# Reading an antibody interface on a plant peptidase A1 domain

The surface this antibody Fv covers is a patchwork of loops, short strands and helices, with exposed tyrosines, leucines and prolines among polar side chains and backbone. It belongs to a peptidase A1 domain-containing protein from flowering plants (Mesangiospermae).

Target sequence: MSRRLYHKYYSPGPANIFSGGNLVGKNFQMILDSGSSYTYFTSQLYGALLLMVQKDLSGKPLNVAPEEHALPRCWKGTKPFKSVADVRSYFKPLALTFGQGKRATQLDIPPEGYLIVAKSGNVCLGILNGTEAGLHDFNIIGDISVQDLAVIYDNEKEQIGWARANCNIRPKFATASLR

Starting design: VH: QVQLVQSGAEVKKPGSSVKVSCKASGGSLDITAIGWVRQAPGQGLEWVGSVVLRFGSANYARKFQGRVTITADKSSNIAYMELTSLRFEDTAVYYCARLILRVSPSSPTTAYKIINVWGQGTTVTVSS VL: QSALTQPPSASGSPGQSVTISCTGTYNDVGDYDVVSWYQQHAGKVPKLMIFEVKYRPSGVPDRFSGSKSGNTASLTVSGLQAEDEADYYCSSYNRKLRIFVFGGGTKLTVL

Here is the predicted structure of the unmutated complex.
């Protein structure tokens, strides 16, 4: 990987990815990048995720919106949506688990962390195919997926910590080892 | 909506080089790639190559490898196409174009790009 | 340029329909819905008319339609009007090489 790509990125190590408790992908290297608006998965992980999303949406009042060019995959409902809250019940939360066994650390990404409502009122997937967007074989966790979190980088312990940033009180942090 | 504005016309001698700029504005630019297409007088459209603005990764048509360099300045959202060792047959209008990433409805692992916006074109004339 | 073949010209009278073909290989046309069509008036920039074989961008009249059968994509212009006189290009996207391929263009004349 080029030094330019990594000099301001931190990696909590490989993760297993779950959607609604179902395994989507195993042992994928993750990078946290505060400079990225979207989350990016490699083609393999992206395809697996989108297949699960399609199954979850079967029978729901959402249709693929090919005319929407805001993001690569979008859906329209019977009426324009105002926010992700309007559609969140159709989508599953994502969970990224780092480490193994009793020491596993979990990063939760609710629908608000991977969906965007475009100006049109269409809802779009805020996770992109990074391989096709010109990235190497790395997965980037972008700002969309950590927007409700305080993220702390501890370079001395080589750890990344995160917690919900819902108040002025110092939150409890989950941590993962930097790689 | 994304708009593309290109630099002005250029007149160059054979053997020299030209660098054309394309500034992208409006809309979400995180997923934008800038492609370059040329059109010689009286001829059709010909693909040159592309660059992803956010990440700077470039791809070139085989015909132009070795003579073309396509770069991006992500801080200003400007893409550049530089063509070296110019020949008379390089006389053309050079368009930049916005590429957007798409996913096949029937195959989530099948991704491709389309051109949805064209710049106004930059005429490059190679003459003695 | 390669694998996309268009007729060099096409014509029709006002109010009639004209179909322009774009034939390529399985990898360029048949495999999946990647063909786009562009209209270019003389001295003007190309304009996207059809993408993903059959979809129209906002602002393109519904008399423009697209289809595909096997390795041939088609642009149909119905209800021909004088302003439809232009050059028309098809394109496809080669996923392996990550490049666009264009047809040679078709000059549409409205008689």
């Amino acid at each position: 990987m080029s030094r330019r790509l990594y000099h301001k990125y931190y990696s909590p190590g490989p993760a297993n990815i779950f959607s609604g408790g179902n395994l989507v992908g195993k042992n994928f290297q993750m990078i946290l990048d505060s400079g990225s608006s979207y989350t990016y998965f490699t083609s393999q992980l992206y395809g697996a995720l989108l297949l699960m999303v399609q199954k979850d949406l079967s029978g729901k009042p959402l249709n693929v919106a090919p005319e929407e060019h805001a993001l690569p995959r979008c859906w329209k409902g019977t009426k324009p949506f105002k926010s992700v809250a309007d559609v969140r019940s159709y989508f599953k939360p994502l969970a990224l688990t780092f480490g193994q066994g009793k020491r596993a650390t979990q990063l939760d990404i609710p629908p608000e962390g991977y969906l965007i409502v475009a100006k049109s009122g269409n809802v779009c997937l805020g996770i992109l195919n990074g391989t096709e967007a010109g990235l190497h074989d790395f997965n980037i966790i972008g700002d969309i997926s950590v927007q409700d979190l305080a993220v702390i980088y501890d370079n001395e312990k080589e750890q990344i910590g995160w917690a919900r940033a819902n108040c002025n009180i110092r939150p409890k942090f989950a941590t993962a080892s930097l790689r | 909506q994304v708009q593309l504005v290109q630099s002005g016309a250029e007149v160059k001698k054979p053997g020299s080089s030209v660098k054309v700029s394309c500034k992208a504005s409006g809309g979400s630019l995180d997923i934008t790639a800038i492609g370059w297409v040329r059109q010689a007088p009286g001829q059709g459209l010909e693909w040159v190559g592309s660059v992803v603005l956010r990440f700077g990764s470039a791809n070139y048509a085989r015909k132009f490898q070795g003579r073309v360099t396509i770069t991006a300045d992500k801080s200003s959202n400007i893409a550049y196409m530089e063509l070296t060792s110019l020949r008379f047959e390089d006389t053309a209008v050079y368009y930049c174009a916005r590429l957007i990433l798409r996913v096949s409805p029937s195959s989530p692992t099948t991704a491709y790009k389309i051109i949805n916006v064209w710049g106004q074109g930059t005429t490059v004339t190679v003459s003695s | 340029q390669s694998a996309l073949t268009q007729p060099p010209s096409a014509s029709g009278s006002p109010g009639q329909s004209v179909t322009i073909s774009c034939t390529g290989t399985y990898n360029d046309v048949g495999d999946y819905d990647v063909v786009s069509w562009y209209q270019q008036h003389a001295g003007k920039v190309p304009k996207l008319m059809i993408f993903e074989v059959k979809y129209r961008p906002s602002g393109v009249p519904d008399r423009f339609s697209g289809s595909k059968s096997g390795n041939t994509a088609s642009l149909t212009v119905s209800g021909l009007q004088a302003e439809d006189e232009a050059d028309y290009y098809c394109s496809s996207y080669n996923r392996k090489l990550r490049i666009f391929v264009f047809g040679g263009g078709t000059k549409l004349t409205v008689l």

Every structure and outcome here is a computational prediction, not a measurement. Numbering runs sequentially along each chain, without an antibody numbering scheme. Each mutant is built on and compared with the working design, the best so far.

## Heavy-chain CDR1, CDR2 and the light-chain edge

What does heavy-chain D30E do? The aspartate hydrogen-bonds to target S37 and lies against Y38.

Result: The swap is predicted to stabilize the complex and enters the working design. Glutamate keeps those contacts, adds a hydrogen bond to target Y40 and touches S36. Its extra methylene probably supplies the reach.

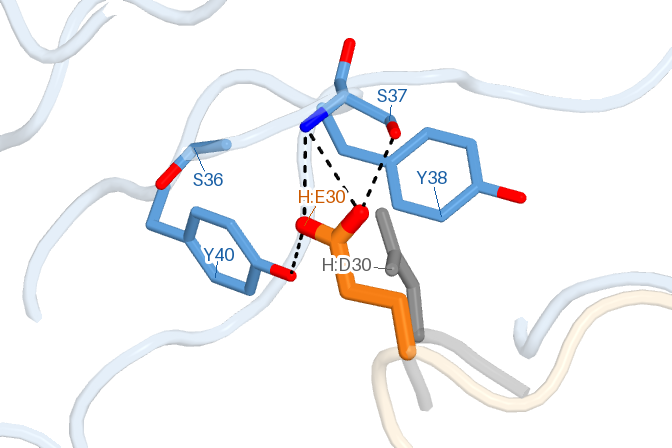
Heavy-chain D30E beside target S36, S37, Y38 and Y40, with the old side chain gray, the new one orange and target residues blue. Each close-up shows one of several predicted models, with close polar atoms joined by dashes; the text goes by what most predictions agree on, which may be fewer bonds.

What about heavy-chain R54K with F55E? The arginine forms a salt bridge with target D33 and hydrogen-bonds to S36 and the G35 backbone, while the phenylalanine rests on L135.

Result: The predicted effect is strongly negative. No reliable binding mode emerges. A charge beside a leucine is a plausible cost, but either swap could be responsible.

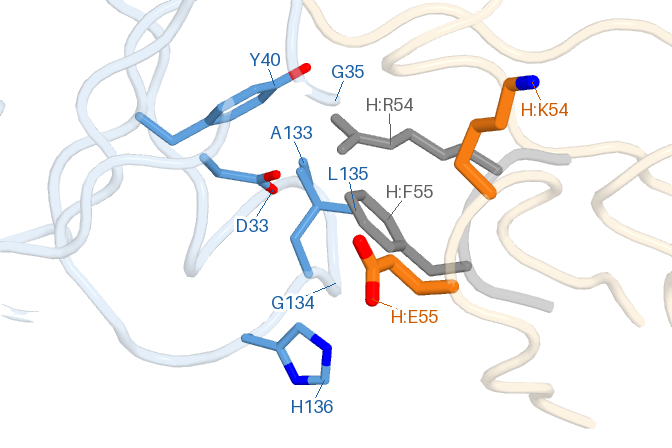
Heavy-chain R54K and F55E near target D33, G35, Y40 and L135.

How does heavy-chain F55L fare with light-chain Y55S? The original rings lie against target L135 and P66, respectively.

Result: Together they are predicted to destabilize the complex severely. The antibody cannot be placed with confidence. Both swaps shrink an aromatic side chain, so lost nonpolar contact may be the cause.

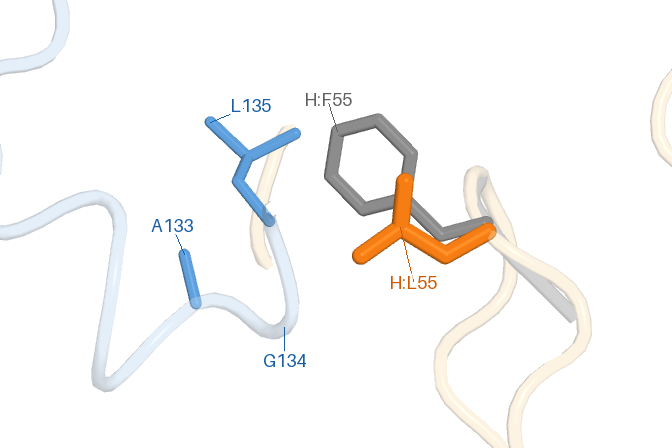
Heavy-chain F55L, overlaid on the earlier design's pose, near target A133, G134 and L135.

## Around target E132 and S36

What happens with heavy-chain K113Y? The lysine only grazes target E132.

Result: Predicted stability is about the same, and lysine stays. Tyrosine hydrogen-bonds to the E132 backbone, apparently too peripheral a contact to matter.

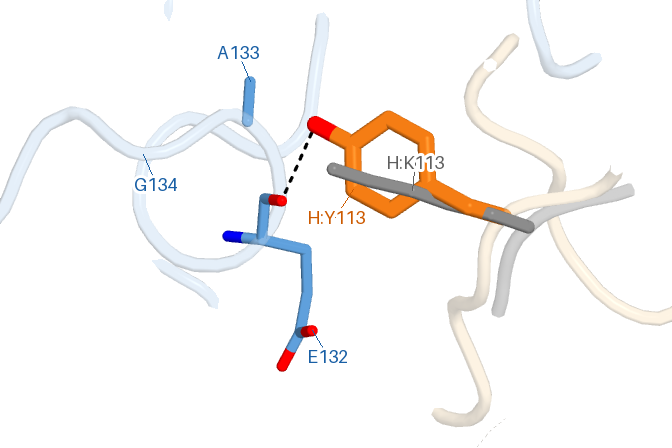
Heavy-chain K113Y near target E132, A133 and G134.

What follows from heavy-chain R54H plus L101M? The arginine engages target D33, G35 and S36, and the leucine touches P72, E132 and A133.

Result: The predicted effect is positive, and both swaps join the working design. Histidine keeps the S36 hydrogen bond but gives up D33 and G35. Methionine retains leucine's partners and reaches target L128, while heavy-chain E30 gains a bond to the Y38 backbone. The flexible methionine may fit this partly nonpolar patch better, though neither swap can be credited alone.

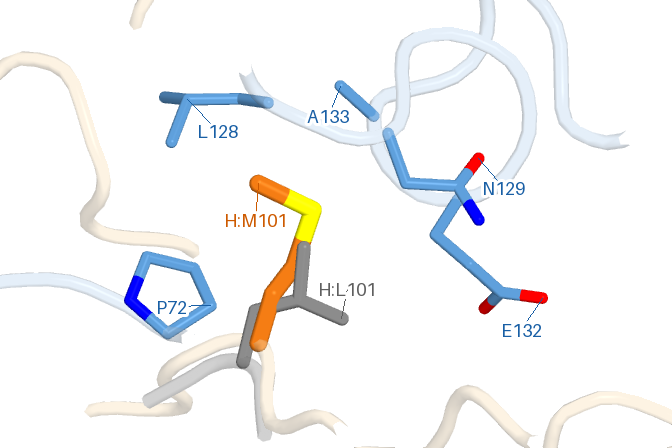
Heavy-chain L101M among target P72, L128, E132 and A133.

What do heavy-chain E30D and H54R do on this background? The glutamate spans target S36 through Y40, and the histidine bonds to S36.

Result: A large destabilization is predicted. Arginine regains the D33 salt bridge, but aspartate loses Y40 and the backbone bonds. This mutant is the starting design plus L101M, suggesting that methionine alone does not account for the progress.

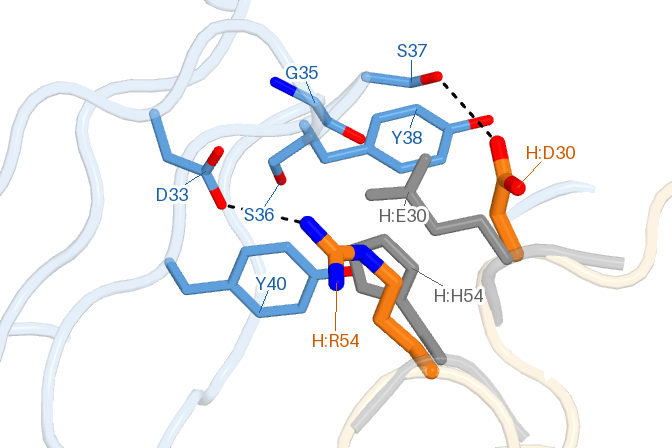
Heavy-chain E30D and H54R beside target D33, G35, S36, S37, Y38 and Y40.

## The heavy-chain CDR3 loop and its neighbors

How does heavy-chain V103T behave? The valine nestles among target Y46, L50, P72 and R73.

Result: The predicted effect is neutral, so valine remains. The similarly shaped threonine bonds to Y46 and loses L50, perhaps an even trade.

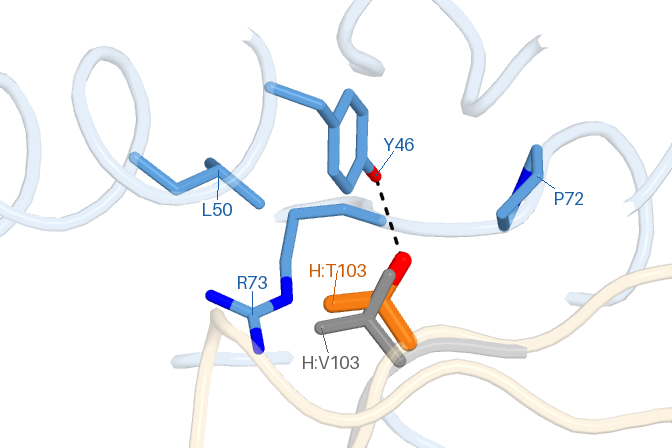
Heavy-chain V103T among target Y46, L50, P72 and R73.

What if heavy-chain F55Y accompanies V103E? The phenylalanine now contacts target Y40, A133, L135 and I140, and the valine sits between Y46, L50, P72 and R73.

Result: This pair is predicted to destabilize the complex sharply. Tyrosine bonds to target Y40 but leaves A133 and I140. Glutamate bonds to Y46 and forms a salt bridge with R73 but leaves L50. The new bonds may not repay the cost of burying polar groups.

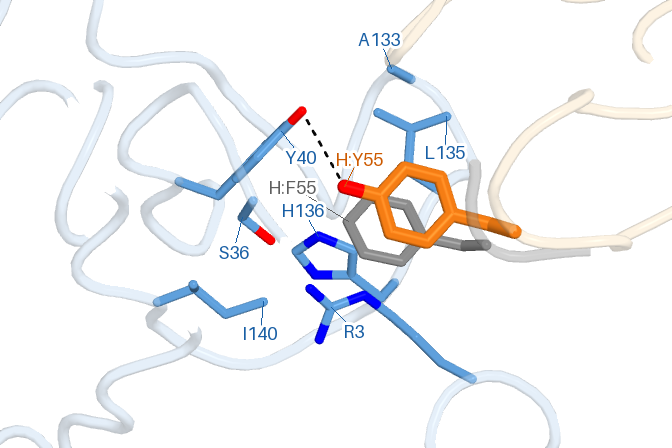
Heavy-chain F55Y near target Y40, A133, L135, H136 and I140.

Does heavy-chain S57T make a difference? The serine hydrogen-bonds to the target A133 backbone.

Result: No real change is predicted, and serine stays. Threonine preserves the bond and touches G134, a contact that seems to add little.

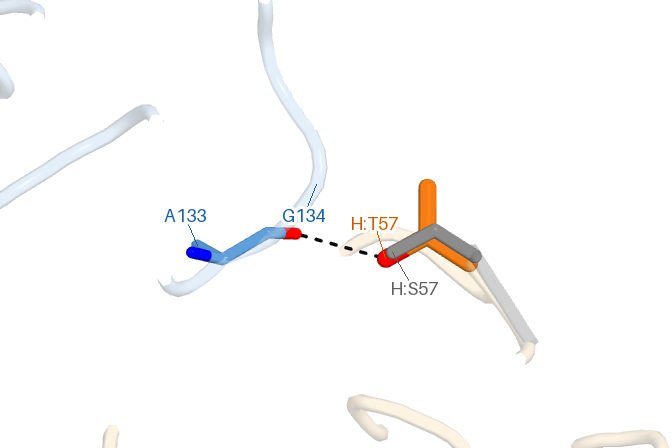
Heavy-chain S57T beside target A133 and G134.

What comes of heavy-chain P105S with light-chain Y32I? The proline leans on target P66, while the tyrosine has no lasting target contact.

Result: The prediction hardly moves, and neither swap is kept. Serine just brushes target V64, P66 and R73, and isoleucine stays clear of the target. Both positions appear tolerant.

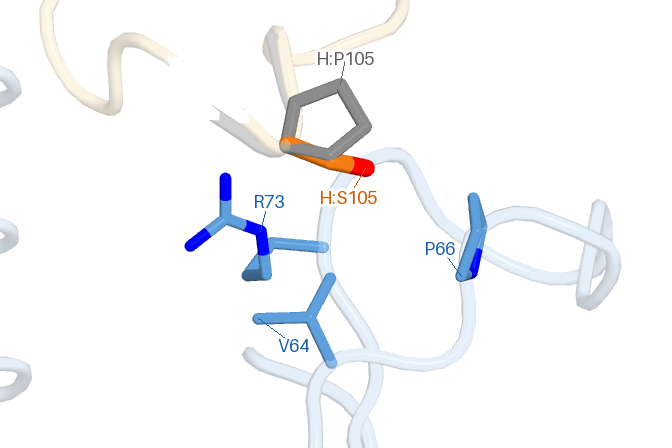
Heavy-chain P105S near target V64, P66 and R73.

## Beside target Y38 and A133

How about heavy-chain S28T? The serine hydrogen-bonds to target Y38.

Result: The swap is predicted to be neutral and is left out. Threonine rests against Y38 without that bond, which therefore looks replaceable.

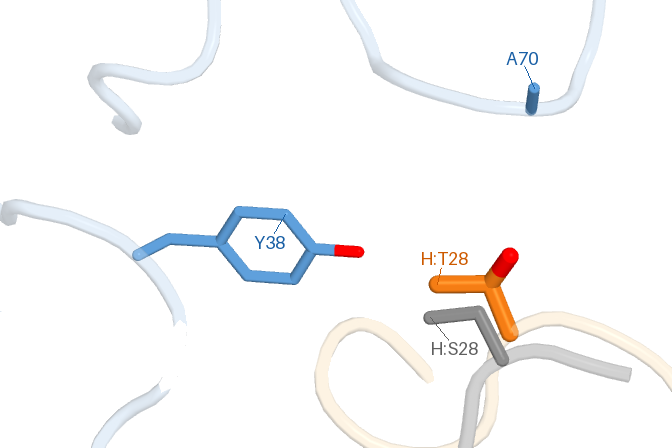
Heavy-chain S28T near target Y38 and A70.

What does heavy-chain S57A do alongside K113Y? In the current working design, serine bonds to the backbone of target A133 and lysine to that of E132.

Result: Predicted stability holds level, and the working design is unchanged. Alanine loses its bond and touches G134, while tyrosine maintains the E132 bond. A hydroxyl at heavy-chain position 57 seems optional.

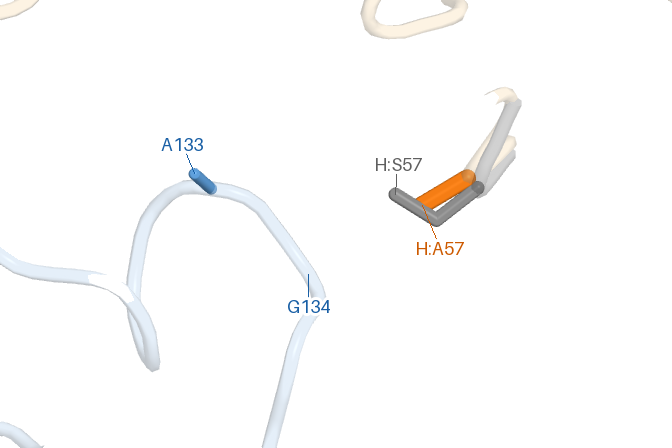
Heavy-chain S57A beside target A133 and G134.

What is the effect of heavy-chain V52R? The valine sits against target A133.

Result: The predicted effect is heavily negative. No dependable arrangement of the complex is found. A long, charged side chain probably cannot fit where valine meets alanine.

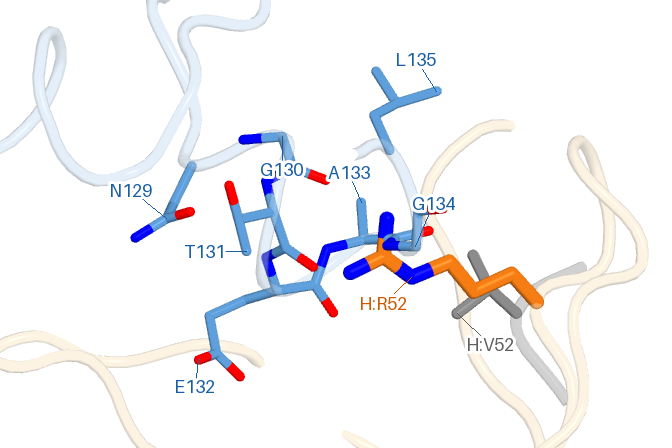
Heavy-chain V52R, overlaid on the earlier design's pose, along target N129 to L135.

How do heavy-chain I31T and F55Y fare together? The isoleucine touches target Y38 and L71, and the phenylalanine Y40, A133, L135 and I140.

Result: They are predicted to destabilize the complex greatly. The binding mode becomes uncertain. Each swap brings a hydroxyl to a largely nonpolar contact, a likely penalty that cannot be assigned to either one.

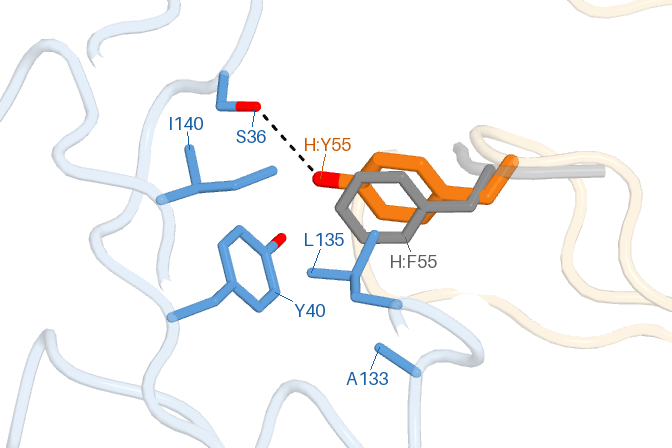
Heavy-chain F55Y near target S36, Y40, A133, L135 and I140.

## What this target wants

The best design carries heavy-chain D30E, R54H and L101M. Its interface is confidently modelled, and its predicted binding is far better than the starting design's.

Final design: VH: QVQLVQSGAEVKKPGSSVKVSCKASGGSLEITAIGWVRQAPGQGLEWVGSVVLHFGSANYARKFQGRVTITADKSSNIAYMELTSLRFEDTAVYYCARLIMRVSPSSPTTAYKIINVWGQGTTVTVSS VL: QSALTQPPSASGSPGQSVTISCTGTYNDVGDYDVVSWYQQHAGKVPKLMIFEVKYRPSGVPDRFSGSKSGNTASLTVSGLQAEDEADYYCSSYNRKLRIFVFGGGTKLTVL

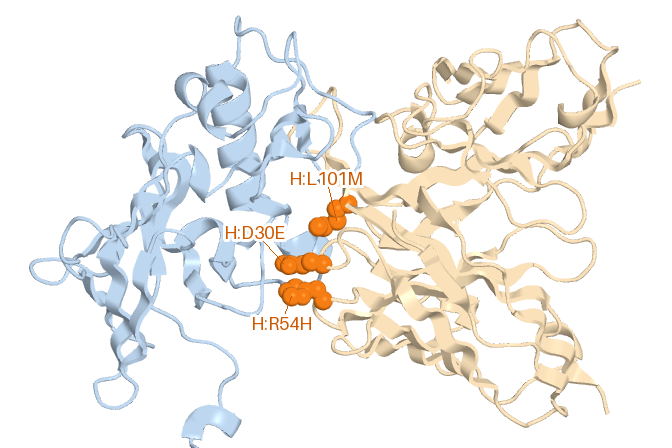
The final complex, with the target pale blue, the binder pale orange and side chains that differ from the start as orange spheres.

The predictions favor glutamate at heavy-chain 30, long enough to hydrogen-bond to both target S37 and Y40. They also favor heavy-chain H54 against target S36 combined with M101 against P72, L128, E132 and A133. The salt bridge to target D33 appears dispensable.

Compact or nonpolar side chains fill out the core: heavy-chain V52 on target A133, I31 on Y38 and L71, and valine or threonine at 103 beside Y46. Heavy-chain F55 looks worth keeping, since every mutant replacing it fares much worse, although each carries a second swap. Light-chain Y55 on target P66 merits similar caution. Heavy-chain 28, 57, 105 and 113 tolerate the swaps tried.

The predictions argue against a bulky, charged residue at heavy-chain 52 and, less firmly, against trading nonpolar contact at heavy-chain 31 or 55 for polar groups. On this surface, an extra hydrogen bond or salt bridge is no guarantee of better predicted binding.